Mutating an antibody Fv against a Clavispora lusitaniae ABM domain

The target is an ABM domain-containing protein from Clavispora lusitaniae.

Target sequence: MPPFTPYYAVVFVSKMNDLSDEDAKEYEELATRMSDLATTQSGYLGVDSVRDESKKGITVSYWADLDSIRHWKLNSDHTMARNQRARFYSYCSTKITKVERAYDFSN

Starting Fv, with VH and VL each numbered sequentially: VH: EVQLLESGGGLVQPGGSLRLSCAASGFTYIVILMMWVRQAPGKGLEWVSGILVFTGKTVYADSVKGRFTISRDNSKNTLYLQMNSLRAEDTAVYYCAYNVYDKEKKDNIEIWGQGTMVTVSS VL: DIQMTQSPSTLSASVGDRVTITCRASQSVYDVLAWYQQKPGKAPKLLIYKASNLESGVPSRFSGSGSGTEFTLTISSLQPDDFATYYCQQLLLPRTFGQGTKVEIK

This is the structural model for those sequences.
């Protein structure tokens, strides 16, 4: 059996503002662009994301190492998304975690 | 050290089916994307399909959607391509390729197999 | 699907020549573009990733440039081992290749 290789999870929790139609459209475009760029970053593994009717969202992105996360934060398109936080979110938090063990089930 | 070996190629009639396999050996990397690429005789490379290992998401080129199904063994780094409703234009060498994360390089690398020939002819 | 257009389709050159191959995308692919070399009967070999990064073990006479929709592969001084077919590939999903450029000896 191969040994478990630790990886990292970035947990982003947010609450969205009530957005105008214009802001909602711009947010969707920015989120799509950010998602496309993240999938091409060195060390990107994947993402899980949900948002409920109360506009609370949780996004967990998975990365091979801390350097991959740091490099992503420094990219220009990531900075653009950060500069617009208060426009789109009333609350957000980011936690960088190390995954020491993982267990999966699927049919 | 790390090798990918395709199998399952051969001669098949139009409308037929064939299942390709890709076995990995000597494998110690984190696999990000498993994919199939084909090349018709005398022609260029065509990306066919891929599967993102972490999420299980599959992606297909328009030319094969609805006819080909990519899958993998959930317990091993083995990749499959089920090819149905084969046409003459599907005749090609089929390569498997893996995009993997190399911890020493701290970057992704690609590993390619040697290819398996599929001929669709009456 | 994002279309990739390579030029030229065929290029005749002598050893020592500077060779330039271009690749154009139908929409921005940022810097997410790779260049491959392929010799007859062999699998493609990755040369350049993320538009300009040289893959380990690839000679320094190869270089890549560009971003967005326009990309260039340059061989600064062509060597006998460099006669091959070259492909660009954009790496967003689904990935797509350019049609290839065959570099032939003149």
């Amino acid at each position: 059996m191969p040994p478990f290789t630790p990886y990292y999870a970035v947990v982003f929790v947010s609450k969205m503002n009530d957005l105008s139609d214009e802001d909602a459209k711009e947010y969707e475009e920015l989120a799509t662009r950010m998602s496309d760029l993240a999938t091409t970053q060195s060390g990107y593994l994947g993402v899980d994301s949900v948002r409920d009717e109360s506009k609370k969202g949780i996004t967990v992105s998975y990365w091979a190492d801390l350097d991959s996360i740091r490099h992503w934060k420094l990219n220009s398109d990531h900075t653009m998304a950060r500069n617009q936080r208060a426009r789109f979110y009333s609350y957000c938090s980011t936690k960088i975690t190390k995954v020491e063990r993982a267990y999966d089930f699927s049919n | 050290e790390v090798q990918l070996l395709e199998s399952g190629g051969g001669l098949v009639q139009p409308g037929g089916s064939l299942r390709l396999s890709c076995a990995a050996s000597g494998f110690t990397y984190i696999v990000i994307l498993m994919m199939w690429v084909r090349q018709a005789p005398g022609k260029g490379l065509e990306w066919v399909s891929g599967i993102l290992v972490f999420t299980g998401k599959t992606v297909y080129a328009d030319s094969v959607k609805g006819r080909f199904t990519i899958s993998r063994d959930n317990s091993k780094n083995t990749l499959y391509l089920q090819m149905n409703s084969l046409r003459a234009e599907d005749t090609a060498v089929y390569y498997c390729a893996y995009n993997v994360y190399d911890k020493e390089k701290k970057d992704n690398i690609e590993i390619w197999g040697q290819g398996t020939m599929v001929t669709v002819s009456s | 699907d994002i279309q990739m257009t390579q030029s030229p389709s065929t290029l005749s050159a002598s050893v020592g020549d500077r060779v330039t191959i271009t690749c154009r995308a139908s929409q921005s692919v940022y810097d997410v573009l790779a260049w491959y070399q392929q010799k007859p009967g062999k699998a493609p070999k990755l040369l350049i990733y993320k538009a300009s990064n040289l893959e380990s073990g690839v000679p320094s006479r190869f270089s890549g440039s560009g971003s967005g929709t326009e990309f260039t592969l340059t061989i600064s001084s062509l060597q006998p081992d460099d006669f091959a077919t070259y492909y660009c590939q954009q790496l967003l999903l689904p990935r797509t290749f350019g049609q290839g450029t065959k570099v032939e000896i003149k």

All structures and binding effects described here are computational predictions, not measurements.

1. The first round combines VH F54→N, Y101→I and D107→S, which are predicted to reduce affinity greatly relative to the starting design. In that parent, VH F54 (CDR-H2) rests on target Y7, L45 and Y62. In CDR-H3, VH Y101 lies against target G43, A64 and D65 and hydrogen-bonds to D65, while VH D107 hydrogen-bonds to target S42. The variant cannot be placed reliably, so its contacts are unknown, although losing aromatic surface and polar partners together is a plausible cause.

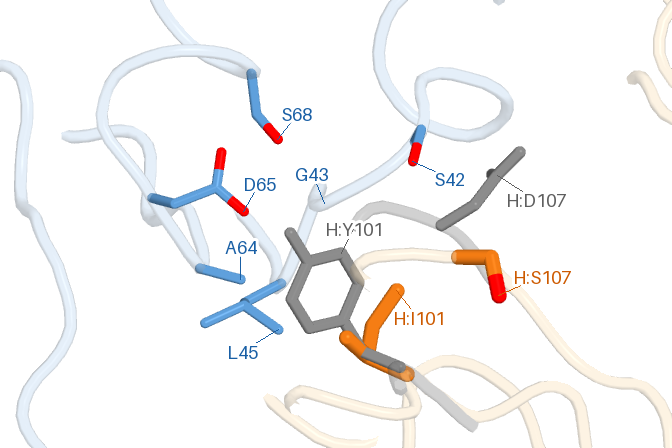
VH Y101→I and D107→S near target S42, G43, A64 and D65, with old side chains gray, new ones orange and target residues blue. In every panel, a dashed line is a polar contact in that particular model; the description keeps to bonds found in a majority of the models.

2. VH T55→G, K103→E and D107→R, with VL Y30→K, would make binding much weaker on this prediction. The parent's VH T55 and K103 only graze the target, but VL Y30 (CDR-L1) packs against the helical target residues R33 and L37. A lysine there could be repelled by R33, and the charges at VH 103 and 107 are reversed too. Without a dependable model of the complex, these effects cannot be separated.

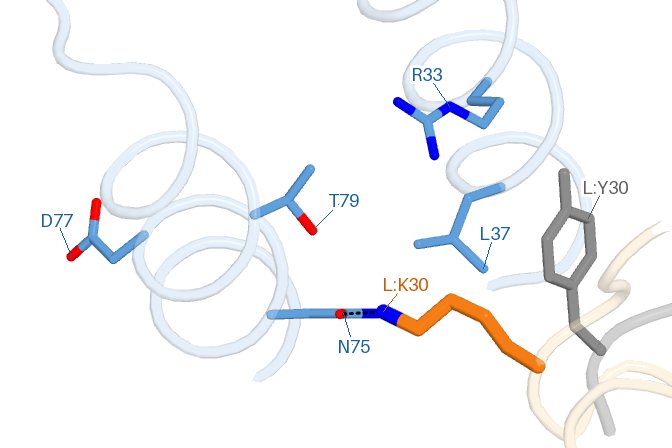
VL Y30→K beside target R33 and L37.

3. After VH I32→L, L52→W and K106→Q and VL V32→L, the Fv is predicted to hold the target more tightly than the parent does. VH W52 reaches target T39, where leucine made no lasting contact, and VL L32 extends valine's packing on target T40 to L37. VH Q106 trades lysine's salt bridge with target D67 and backbone hydrogen bond with S42 for packing and a hydrogen bond at D67. VH 32 remains peripheral. The larger nonpolar side chains may fill the interface better, though no mutation is isolated. All four are carried forward.

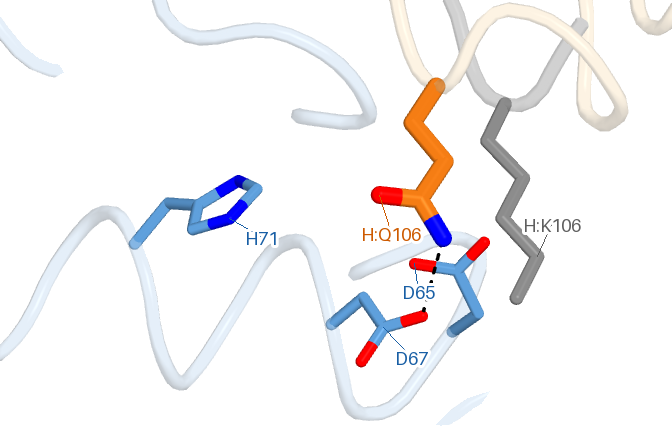
VH K106→Q with target D65, D67 and H71.

4. VL K50→Q, set against the new parent, gives worse computed binding and is dropped. This CDR-L2 lysine only brushes target T40 and Q41, and the glutamine brushes target N75 instead. Meanwhile, VL Y30 loses the packing on target D36 that it has in the parent. A marginal residue may thus matter by helping to position a neighbouring loop.

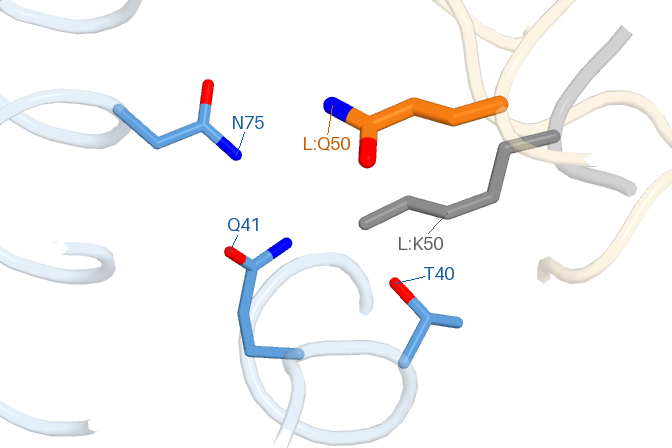
VL K50→Q with target T40, Q41 and N75.

5. Predicted binding with VL Y30→F worsens sharply. Tyrosine spans target R33, D36 and L37, whereas phenylalanine keeps only R33. New packing of VH W52 on target Y44 and a hydrogen bond from VH Y101 to target S68 do not compensate. Since only a hydroxyl is removed, that group probably helps seat the ring on this partly charged helix. The tyrosine stays.

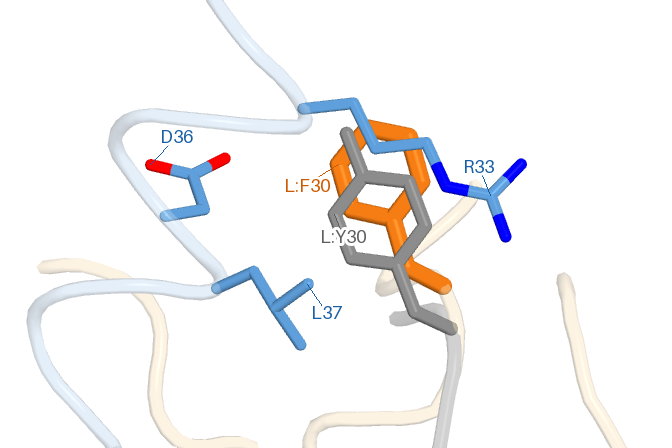
VL Y30→F against target R33, D36 and L37.

6. VH F54→Y with VL Y30→M is predicted to lower affinity relative to the parent, and neither is kept. VH Y54 retains target Y7 and L45 but loses Y62, and VL M30 retains target R33 and L37 but loses D36. VH T55 gains packing on target G46. A hydroxyl may be unwelcome at VH 54, while methionine offers no comparable partner for the aspartate; either could account for the decline.

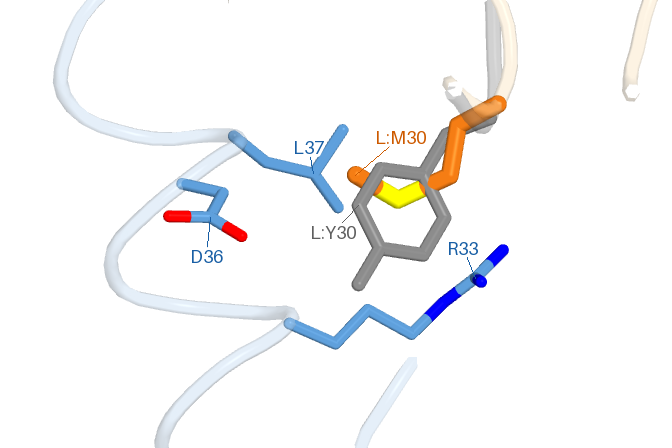
VL Y30→M against target R33, D36 and L37.

7. On this prediction, VH F54→W and Y101→L with VL L32→F and L91→K would weaken binding greatly. The mutations disturb the parent's packing at VH 54 and 101, and on target T40, which both VL L32 and VL L91 (CDR-L3) touch. No trustworthy binding geometry emerges. Crowding by the larger rings, or a charge in place of nonpolar packing, could be responsible.

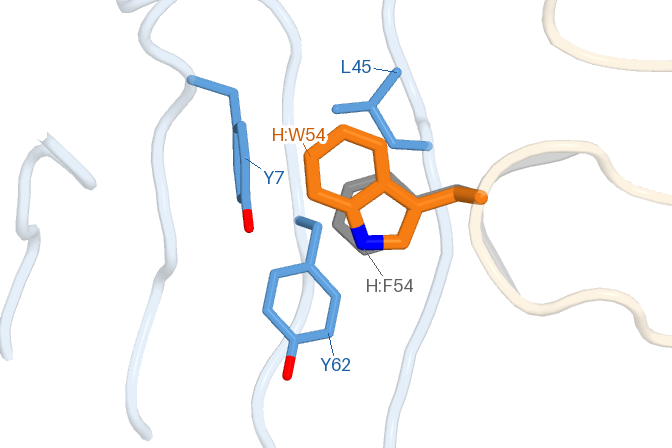
VH F54→W laid onto the parent's pose, with target Y7, L45 and Y62.

8. With VL L32→I and L91→H, the modelled Fv grips the target more tightly than the parent. VL I32 covers target L37 and T40 as leucine did, VL H91 largely withdraws from T40, and VH W52 gains packing on target Y44. A small shift benefiting the tryptophan is possible, but the local contacts do not explain the gain. Both mutations enter the parent.

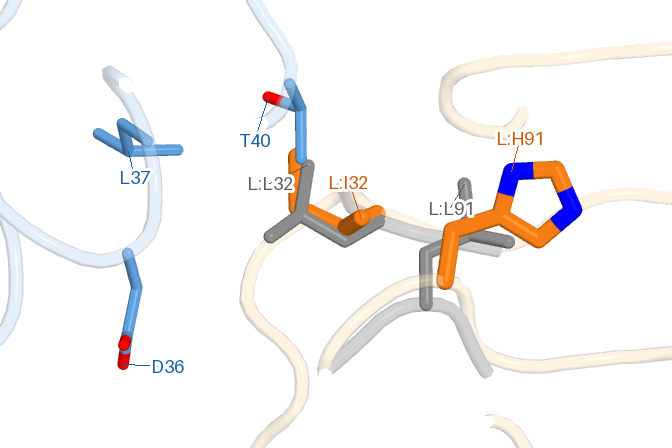
VL L32→I and L91→H near target D36, L37 and T40.

9. VH F54→K and Q106→H with VL L92→N give far worse computed binding than the parent. They replace the ring on target Y7, L45 and Y62, the amide bonded to target D67, and a CDR-L3 leucine resting on target D36. Burying lysine on the hydrophobic patch would be costly, but the variant's placement is too uncertain to confirm this.

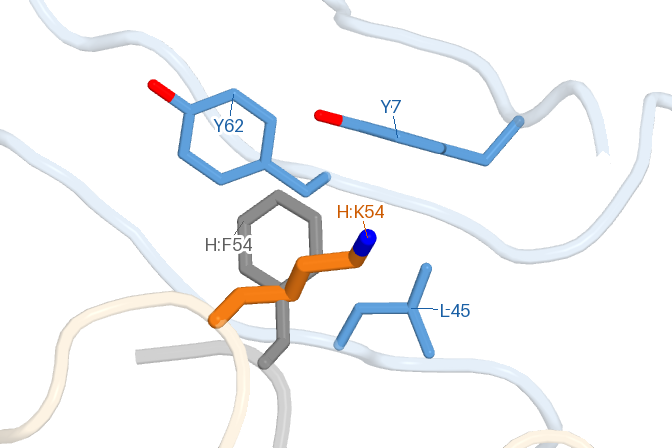
VH F54→K with target Y7, L45 and Y62.

10. Predicted binding with VH Y101→L and VL I32→T holds about level, and the parent is retained. VH L101 keeps only target G43, giving up S42, A64 and the packing and hydrogen bond at D65. VL T32 keeps target T40 but not L37. VH Q106 also loses packing on target D67 and VH D107 its bond to target S42, while VH L32 gains target G43. The contacts do not explain this tolerance, which suggests that VH Y101 is less critical than it looks.

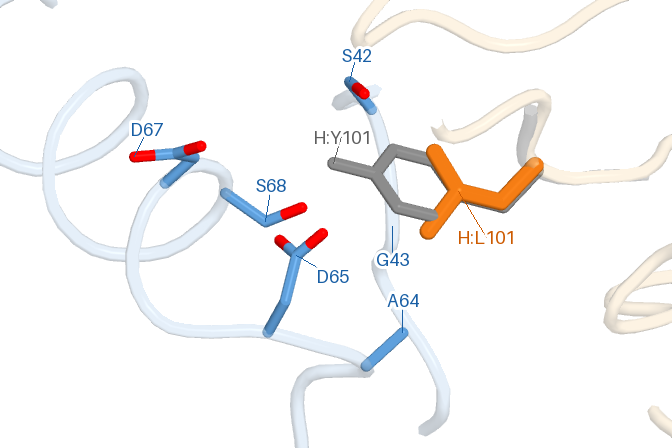
VH Y101→L with target S42, G43, A64 and D65.

11. VH M34→E and N99→V with VL I32→L are predicted to enhance affinity over the parent, and all are carried forward. Neither VH position, in CDR-H1 and CDR-H3 respectively, touches the target consistently before or after. The restored VL leucine meets target L37 and T40 just as isoleucine does. Any benefit may be indirect, perhaps through loop support, since these contacts do not account for it.

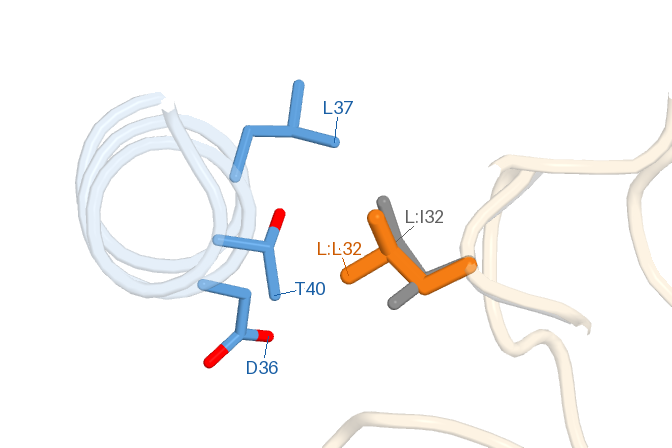
VL I32→L near target D36, L37 and T40.

12. VH F54→Y with VL L32→D would make binding weaker on this prediction, so the parent stands. VH Y54 again loses target Y62. VL D32 packs against and hydrogen-bonds to target T40 but leaves L37. Added packing by VH I30, L32 and T55, on target A64, L45 and G46 respectively, is insufficient. Threonine at VL 32 also lost L37, in a variant that held level, so the aspartate's charge or the VH tyrosine is the likelier liability.

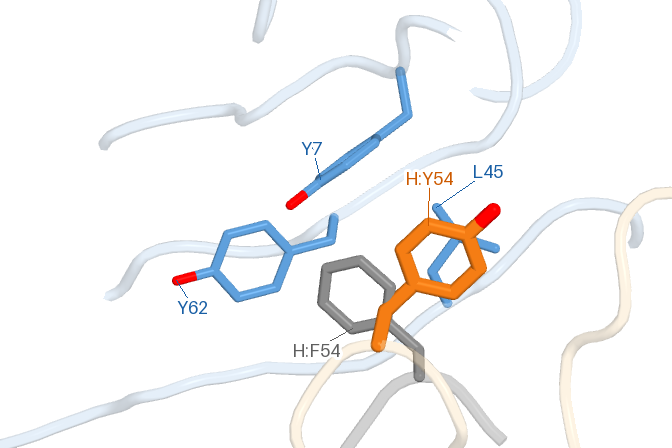
VH F54→Y against target Y7, L45 and Y62.

13. After VH L32→R, F54→L and K103→P and VL Y30→S, the Fv is predicted to hold the target far more loosely. The previously marginal VH 32 now hydrogen-bonds to the backbone of target T39 and Y44 and packs on L45. VH L54 keeps phenylalanine's partners, and VH P103 gives up only a glancing contact. VL S30, however, loses tyrosine's packing on target R33, D36 and L37 and the hydrogen bond to D36 present in this parent. VL L32 also leaves target L37. Releasing the helix probably outweighs the arginine's new bonds, and nothing is kept.

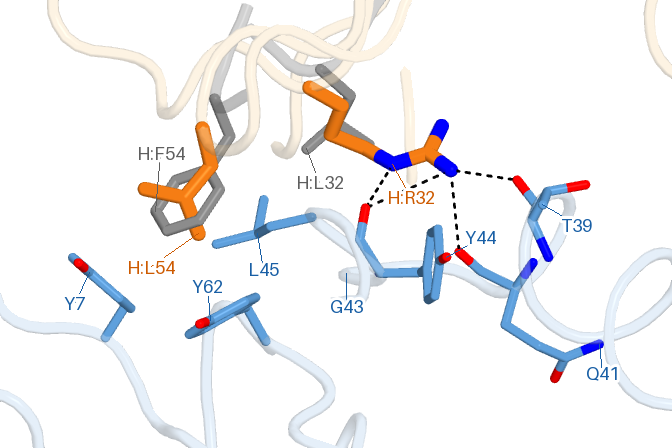
VH L32→R and F54→L with target Y7, T39, Y44, L45 and Y62.

14. VH T55→S alone gives better computed binding and becomes the parent. This CDR-H2 threonine skims target L45 and G46, whereas serine makes no persistent contact. Removing the methyl group may relieve crowding or relax the loop beside VH F54, although the contacts do not establish either.

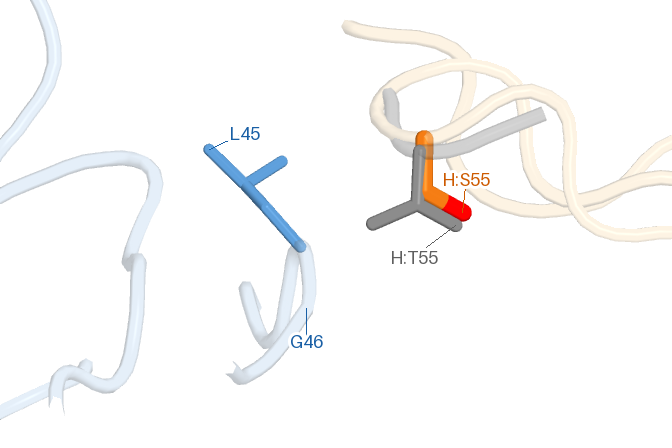
VH T55→S beside target L45 and G46.

15. Predicted binding with VH F54→M and VL Y30→H and L32→Y worsens greatly, and the parent is retained. VH M54 and VL Y32 keep their predecessors' partners, but VL H30 only grazes target R33, losing D36 and L37. VH Q106 loses a hydrogen bond to target H71, while VH L32 gains packing on target G43 and L45. As in rounds 5 and 13, the decline accompanies a loss of helix coverage at VL 30, though the other mutations may contribute.

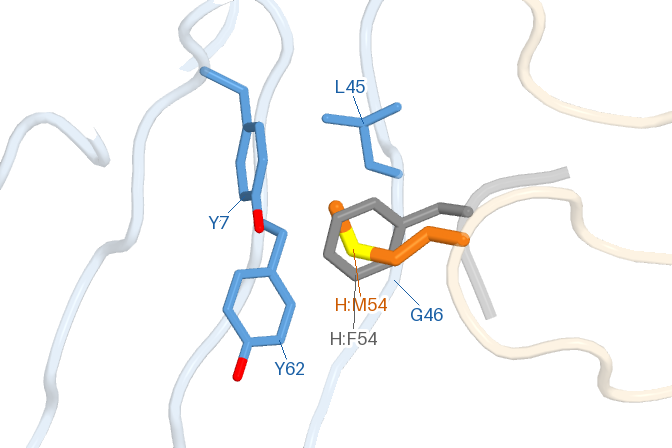
VH F54→M with target Y7, L45, G46 and Y62.

The best design overall is that of round 14, predicted to bind far better than the start and with a confidently modelled interface. It carries VH I32→L, M34→E, L52→W, T55→S, N99→V and K106→Q, and VL V32→L and L91→H.

Final sequence: VH: EVQLLESGGGLVQPGGSLRLSCAASGFTYIVLLEMWVRQAPGKGLEWVSGIWVFSGKTVYADSVKGRFTISRDNSKNTLYLQMNSLRAEDTAVYYCAYVVYDKEKQDNIEIWGQGTMVTVSS VL: DIQMTQSPSTLSASVGDRVTITCRASQSVYDLLAWYQQKPGKAPKLLIYKASNLESGVPSRFSGSGSGTEFTLTISSLQPDDFATYYCQQHLLPRTFGQGTKVEIK

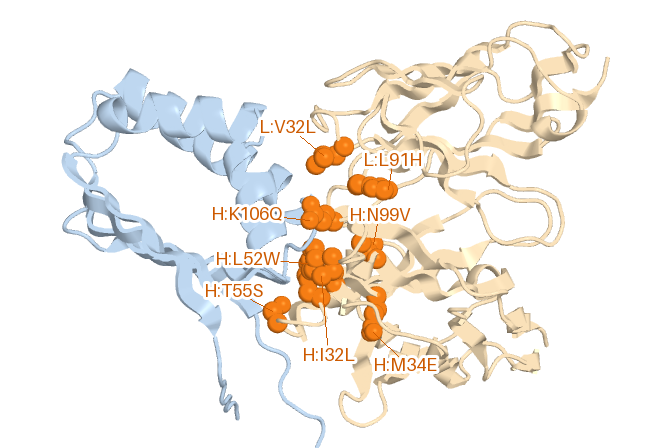
The final complex, with the target pale blue, the binder pale orange and side chains that differ from the start as orange spheres.

On the target helix, the predictions most clearly favor tyrosine at VL 30, covering R33, D36 and L37 and hydrogen-bonding to D36. Leucine or isoleucine at VL 32 suits target L37 and T40, with VL L92 on target D36 and lysine retained at VL 50. On the strand patch of target Y7, L45 and Y62, they favor VH F54: every replacement belongs to a poorer variant, although none is tested alone. It is flanked by a large aromatic, VH W52, on target T39 and Y44, and a small serine at VH 55.

CDR-H3 supplies polar partners in the favored design: VH Q106 for target D67 and H71, VH D107 for target S42, and VH N108 for the backbone of target G43. VH Y101 covers target S42, G43, A64 and D65, but leucine appears tolerable there. The predictions argue against replacing VL Y30, even with phenylalanine, and more tentatively against charged or larger side chains at VH 54 and VL 32. They also discourage giving up coverage of the helix for new hydrogen bonds elsewhere.